Substitutions in a minibinder directed at ribosomal protein uL23

The target was large ribosomal subunit protein uL23 from Euryarchaeota.

Target sequence: MKVKMILKRPVASEKAVLEMEKNVVYFIVDKNARKDEIKDEFEEIYGVKVEKVNTILTFKGEKKAMVRLSDKYKAEDIATKLGIV

Starting binder sequence: QRRREFRIAIHTLPANLSLEEVLELLGMSEEEFEEYYEKARKEGKDPDPNDPKVQKIMALAEKVKAAAQ

Predicted structure:
Amino acid sequence: MKVKMILKRPVASEKAVLEMEKNVVYFIVDKNARKDEIKDEFEEIYGVKVEKVNTILTFKGEKKAMVRLSDKYKAEDIATKLGIV
Amino acid sequence: QRRREFRIAIHTLPANLSLEEVLELLGMSEEEFEEYYEKARKEGKDPDPNDPKVQKIMALAEKVKAAAQ
């Protein structure tokens, strides 16, 4: 079994920052990562509950995850931990 | 706690710099960078505070976070 980095880097684009109002954090994730793996790693690292994960493949071949937090948690707090606020 | 904080620091770097800049500043390959992250996963081990690469990661993360404020 290959040990791998599921969550690679947060996305700090203008759109990604605006989406924090919808309690969403964007991450670039391993191309082969499943939604359940993304959710589990995010919850483990940041100590939050994830309500939903959506993924898309970009034209560059990267997988982007849209991670929606449950209402008990704020995406802005995650952004502060990462220094992108 | 220490493993979690280390992985957050690893995420902080490419949030504020390109991945290429991060790897160049740390003097490591992308594979090495990922290996440091994976060693700190929940069932792994605490990052070694005497490892020069761990020290570089933490120092750079503090710098980029401070500069963003």

Every structure described here, and every gain, loss or lack of change, was computed rather than measured.

The first round changed threonine 12 to glutamate in the binder's first helix, and the predicted effect was strongly negative. Thr12 had only grazed the target's Lys81 and Leu82, and the variant could not be docked reliably. A charge may be unwelcome beside the leucine, although no dependable structure was available to confirm this.

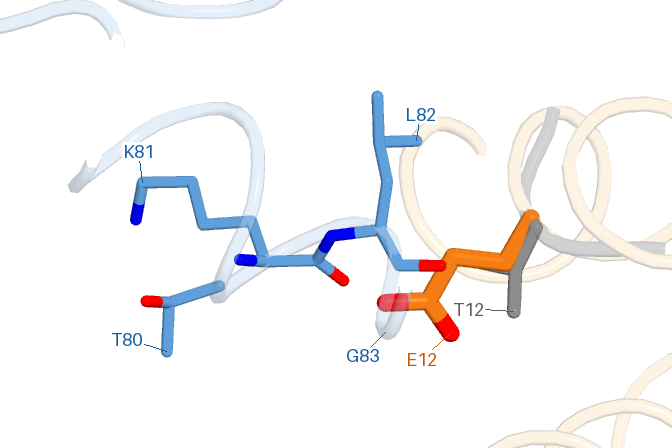
Threonine 12 to glutamate, overlaid on the earlier pose near target Thr80, Lys81, Leu82 and Gly83, with the old side chain gray, the new one orange and target residues blue. In every panel, a dashed line is a polar contact in that particular model; the discussion ignores those that don't recur across predictions.

Arginine 7 to histidine, in the same helix, was predicted to diminish binding. Arg7 had formed a salt bridge with the target's Glu44 and rested against its Ile45. The shorter, largely uncharged histidine kept only the packing. The binder's Arg41 took up a bridge to Glu44, apparently without making good the loss.

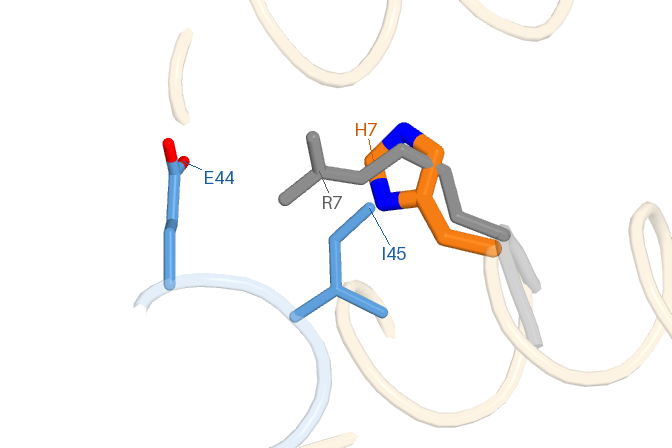
Arginine 7 to histidine, with target Glu44 and Ile45.

With arginine 41 to tryptophan, in the third helix, the modelled interaction became much weaker. The arginine had lain against the target's Val3, whereas the variant found no convincing placement. A rigid ring may have fitted poorly where a flexible, charged chain had been.

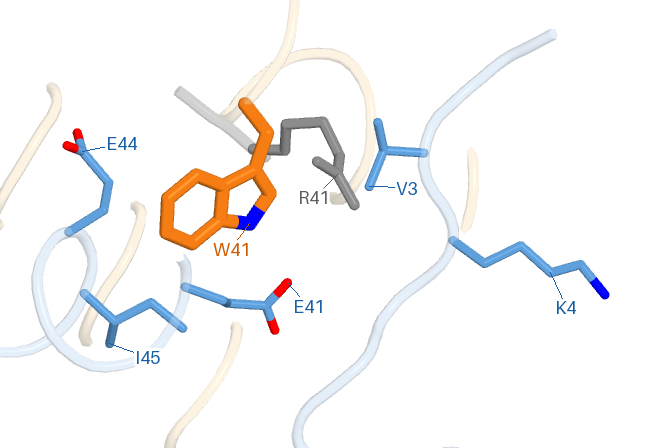
Arginine 41 to tryptophan, with target Val3, Lys4, Glu41, Glu44 and Ile45.

Lysine 65 to alanine, in the fourth helix, gave a far poorer predicted binder. The lysine had merely brushed the target's Thr80, Lys81 and Gly83, yet without it the binding mode became uncertain. Such light contacts did not explain so large a loss.

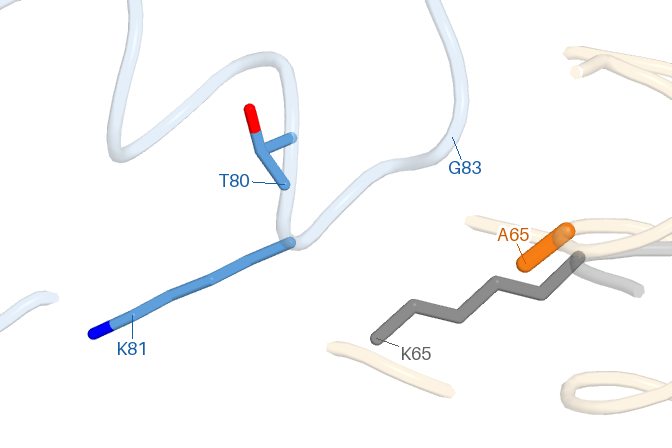
Lysine 65 to alanine, with target Thr80, Lys81 and Gly83.

Tyrosine 37 to tryptophan, in the third helix, was predicted to diminish binding sharply. Tyr37 had packed against the target's Met5, Glu41 and Ile45 and hydrogen-bonded to that glutamate. No reliable complex emerged with tryptophan, which is bulkier and lacks the hydroxyl.

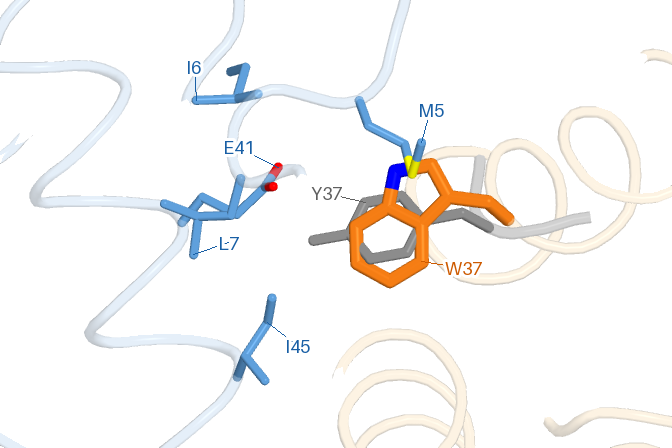
Tyrosine 37 to tryptophan, with target Met5, Ile6, Leu7, Glu41 and Ile45.

For the neighbouring substitution, glutamate 38 to tryptophan, the predicted effect was also strongly negative. Glu38 had lain along the target's Val3 and Lys4 and hydrogen-bonded to the backbone of Met5. The variant had no well-defined pose, perhaps because an indole cannot accept a hydrogen bond as a carboxylate does. The starting design remained the incumbent.

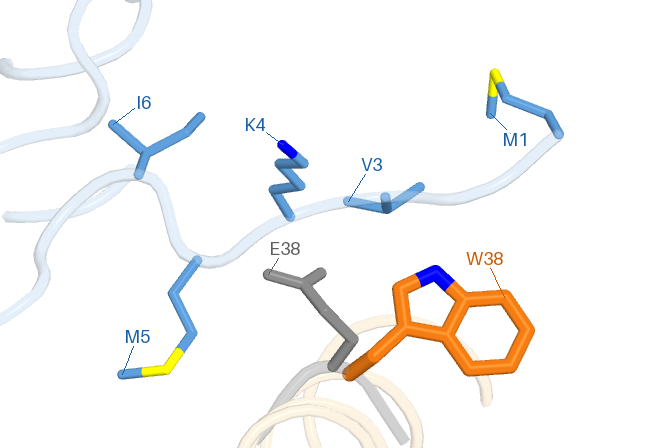
Glutamate 38 to tryptophan, with target Met1, Val3, Lys4, Met5 and Ile6.

Asparagine 16 to histidine, in the first helix, was predicted to boost binding. Histidine preserved the asparagine's hydrogen bond to the backbone of the target's Leu82 and added packing against Gly83. A flat, polar ring plausibly suited the backbone left exposed at a glycine. Although the binder's Arg41 left the target's Val3, this variant became the incumbent.

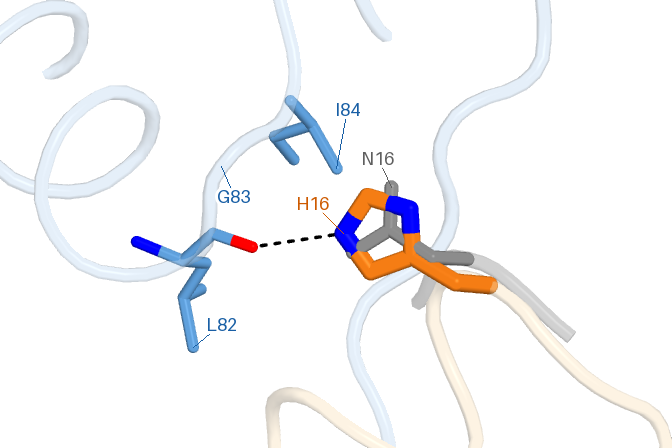
Asparagine 16 to histidine, with target Leu82, Gly83 and Ile84.

Arginine 41 to tryptophan, repeated on the new incumbent, made a much poorer predicted binder. Here the arginine had formed a salt bridge with the target's Glu41. Tryptophan hydrogen-bonded to that glutamate and packed against it, Met5 and Ile45, while the binder's Tyr37 lost its hold on Glu41. The ring thus seemed to compete with Tyr37 as well as removing a useful charge.

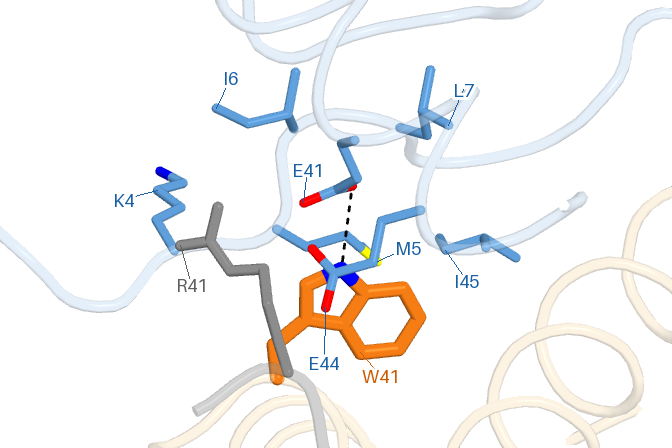
Arginine 41 to tryptophan, with target Lys4, Met5, Ile6, Leu7, Glu41, Glu44 and Ile45.

When tyrosine 37 to tryptophan was likewise repeated, the modelled interaction weakened greatly. Tryptophan still reached the target's Met5 and Ile45, but lost the tyrosine's packing and hydrogen bond with Glu41, and the binder's Ile8 slipped off Ile45. New contacts elsewhere did not compensate, suggesting that the site favoured the smaller, hydroxyl-bearing ring.

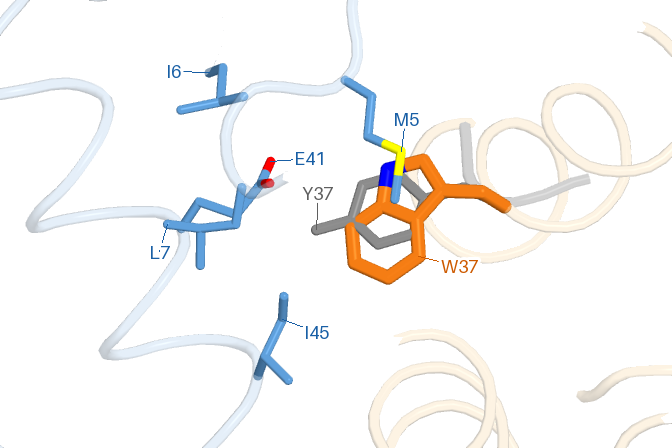
Tyrosine 37 to tryptophan in the His16 design, with target Met5, Ile6, Leu7, Glu41 and Ile45.

Histidine 16 to valine had a large negative predicted effect. The hydrogen bond to the target's Leu82 backbone and the packing on Gly83 both disappeared. Valine is short and has no side-chain donor, which probably explained why it made no lasting contact.

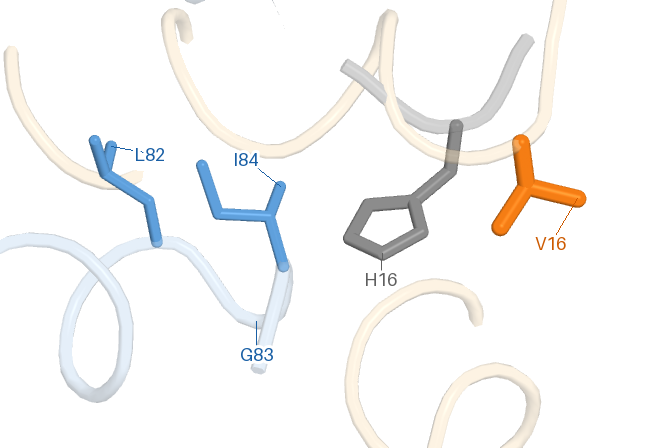
Histidine 16 to valine, with target Leu82, Gly83 and Ile84.

Lysine 42 to threonine, in the third helix, was predicted to diminish binding markedly. Neither residue touched the target consistently in this background, so contacts offered no explanation. Threonine's weaker preference for helices may have mattered.

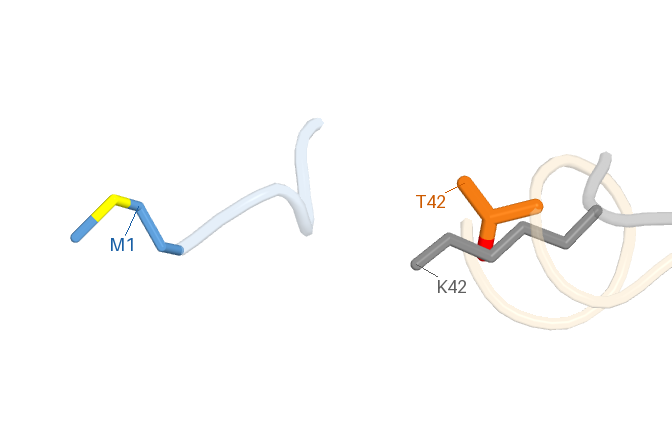
Lysine 42 to threonine, with target Met1.

Proline 14 to leucine, in the first helix, yielded a better predicted binder and was carried forward. Both residues packed against the target's Arg9. Elsewhere, the binder's His16 gained packing on the target's Ile84 and its Arg41 on Glu41, while its Ile8 and Tyr37 lost packing on Lys81 and Glu41 respectively. Leucine may have covered the arginine's aliphatic stem better, or steadied the helix by restoring the backbone donor that proline lacks.

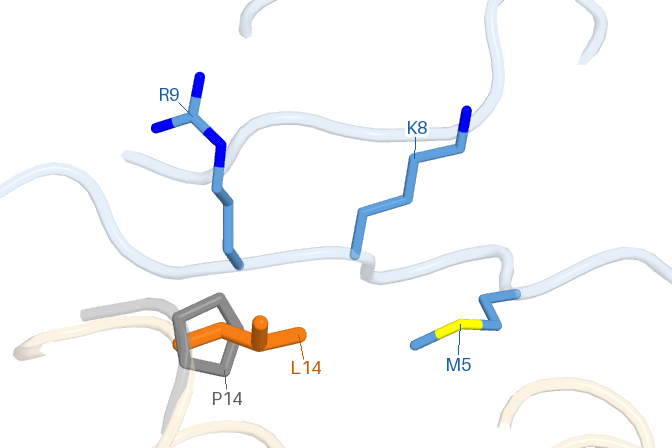
Proline 14 to leucine, with target Met5, Lys8 and Arg9.

The predicted effect of lysine 65 to threonine was negative. In this incumbent, Lys65 hydrogen-bonded to the backbone of the target's Lys81 and packed on Gly83. Threonine did neither, and the binder's His16 lost Ile84, although these losses alone did not establish the cause.

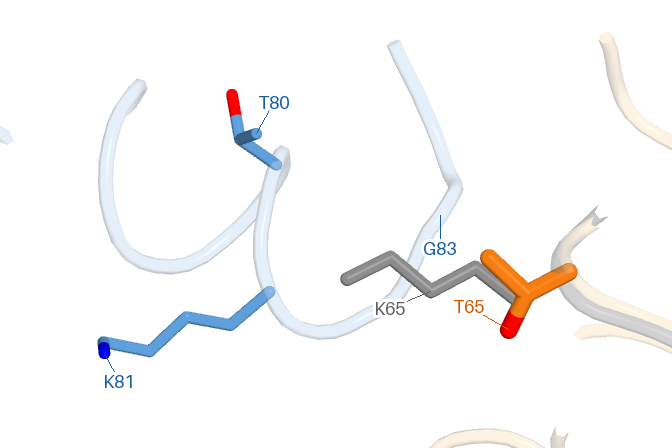
Lysine 65 to threonine, with target Thr80, Lys81 and Gly83.

Histidine 16 to tyrosine weakened the modelled interaction. Histidine had by then been hydrogen-bonding to the backbones of the target's Leu82 and Gly83 and packing on Ile84. Tyrosine kept the Gly83 bond and packed on Gly83 and Ile84, but relinquished Leu82, whose backbone the binder's Thr12 engaged instead. The binder's Lys65 also lost its bond to Lys81. The longer ring probably matched this stretch of backbone less well.

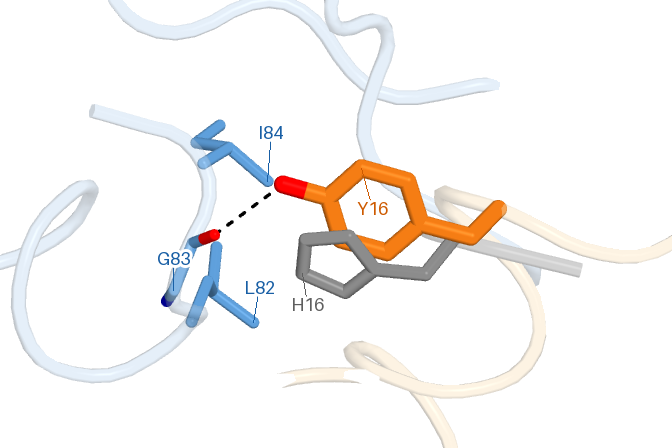
Histidine 16 to tyrosine, with target Leu82, Gly83 and Ile84.

Arginine 3 to glutamine, in the binder's N-terminal loop, was predicted to boost binding and became the incumbent. Arg3 had made no persistent contact. Glutamine packed against the target's Tyr46 and Lys81, hydrogen-bonding to the backbone of the former and to the latter. A neutral amide can both donate and accept, and presumably approached the lysine more easily than another positive charge could. The binder's Gln1, Arg4 and Thr12 also gained contacts with the target's Gly47, Ile45 and Leu82 respectively.

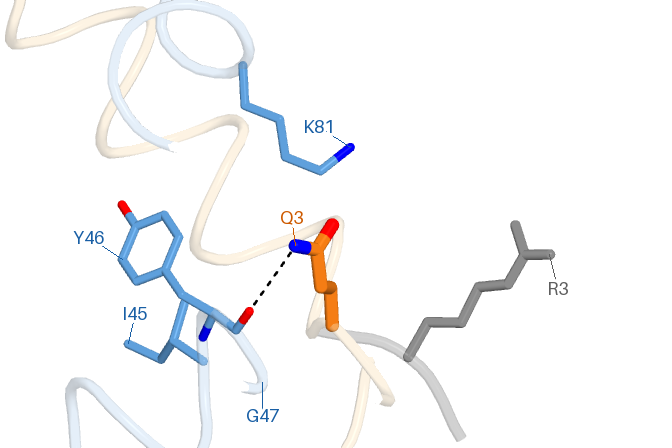
Arginine 3 to glutamine, with the old binder overlaid on the new pose beside target Ile45, Tyr46, Gly47 and Lys81.

Glutamate 34 to aspartate, in the third helix, left predicted binding essentially unchanged and was not kept. A glancing contact with the target's Met5 gave way to packing on Val3. The binder's Arg7 and Arg41 gained salt bridges to the target's Glu41 while Tyr37 lost its hydrogen bond there, changes that may have offset one another.

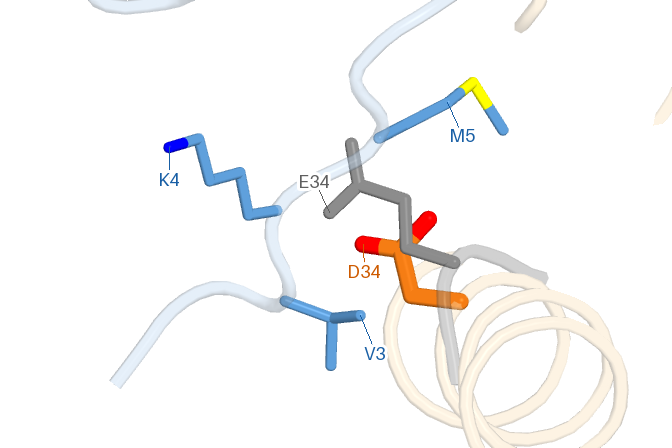
Glutamate 34 to aspartate, with target Val3, Lys4 and Met5.

After glycine 44 to alanine, in the loop following the third helix, the modelled interaction was far weaker. The glycine had scarcely met the target's Glu44, and alanine made no stable contact. Despite gains elsewhere, the binder's Gln1 lost the target's Gly47 and its Gln3 lost Tyr46. The loop may have needed a backbone conformation that glycine adopts more readily.

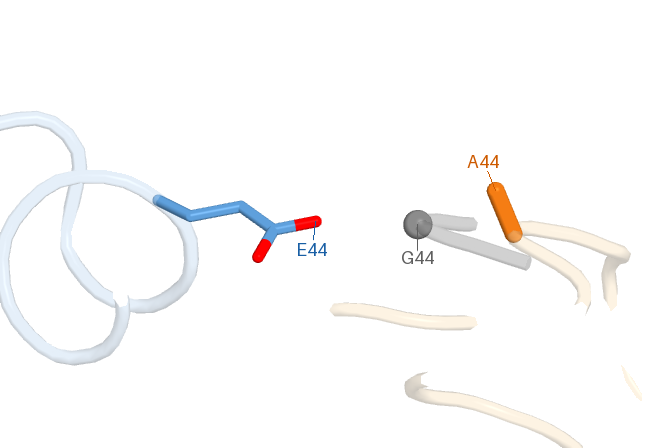
Glycine 44 to alanine in the binder, with target Glu44.

Lysine 65 to glycine had a roughly neutral predicted effect, and the incumbent stood. Glycine gave up hydrogen bonds to the backbones of the target's Thr80 and Lys81, along with packing on Lys81 and Gly83, while the binder's Arg41 gained a salt bridge to the target's Glu41. Lost lysine contacts therefore could not by themselves explain the alanine and threonine results, which came from different backgrounds.

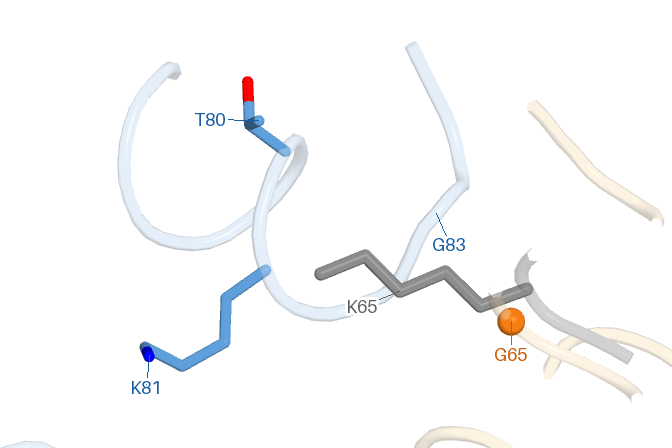
Lysine 65 to glycine, with target Thr80, Lys81 and Gly83.

The best design combined asparagine 16 to histidine, proline 14 to leucine and arginine 3 to glutamine. It was a far better predicted binder than the starting design, with a confidently modelled interface.

Final binder sequence: QRQREFRIAIHTLLAHLSLEEVLELLGMSEEEFEEYYEKARKEGKDPDPNDPKVQKIMALAEKVKAAAQ

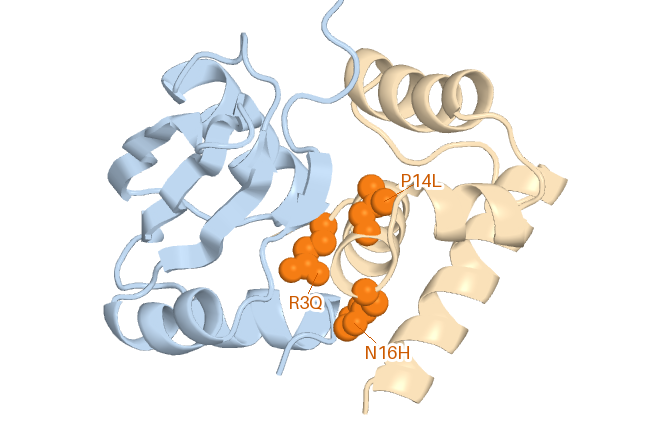
The final complex, with the target pale blue, the binder pale orange and side chains that differ from the start shown as orange spheres.

Overall, the predictions favoured a binder whose first helix and N-terminal loop covered the target's Ile45 and Tyr46. The binder's Ile8 packed on both, His11 hydrogen-bonded to Tyr46 and the Leu7 backbone while packing on Pro10 and Phe27, and Ala15 lay against Pro10, although none of these binder positions was varied. Around them, the preferred side chains were a neutral amide at position 3 for the target's Tyr46 and Lys81, a long cation at 7 for Glu44, leucine at 14 against Arg9, and a compact polar ring at 16 for the Leu82 and Gly83 backbone. In the third helix, the models favoured Tyr37 and Arg41 facing the target's Glu41.

The predictions argued against tryptophan at binder positions 37, 38 and 41, glutamate at 12, histidine at 7, valine or tyrosine at 16, and alanine or threonine at 65, although glycine was tolerated there. They also favoured retaining the binder's Lys42 and Gly44, whose replacement was costly even though they made little direct contact at the time.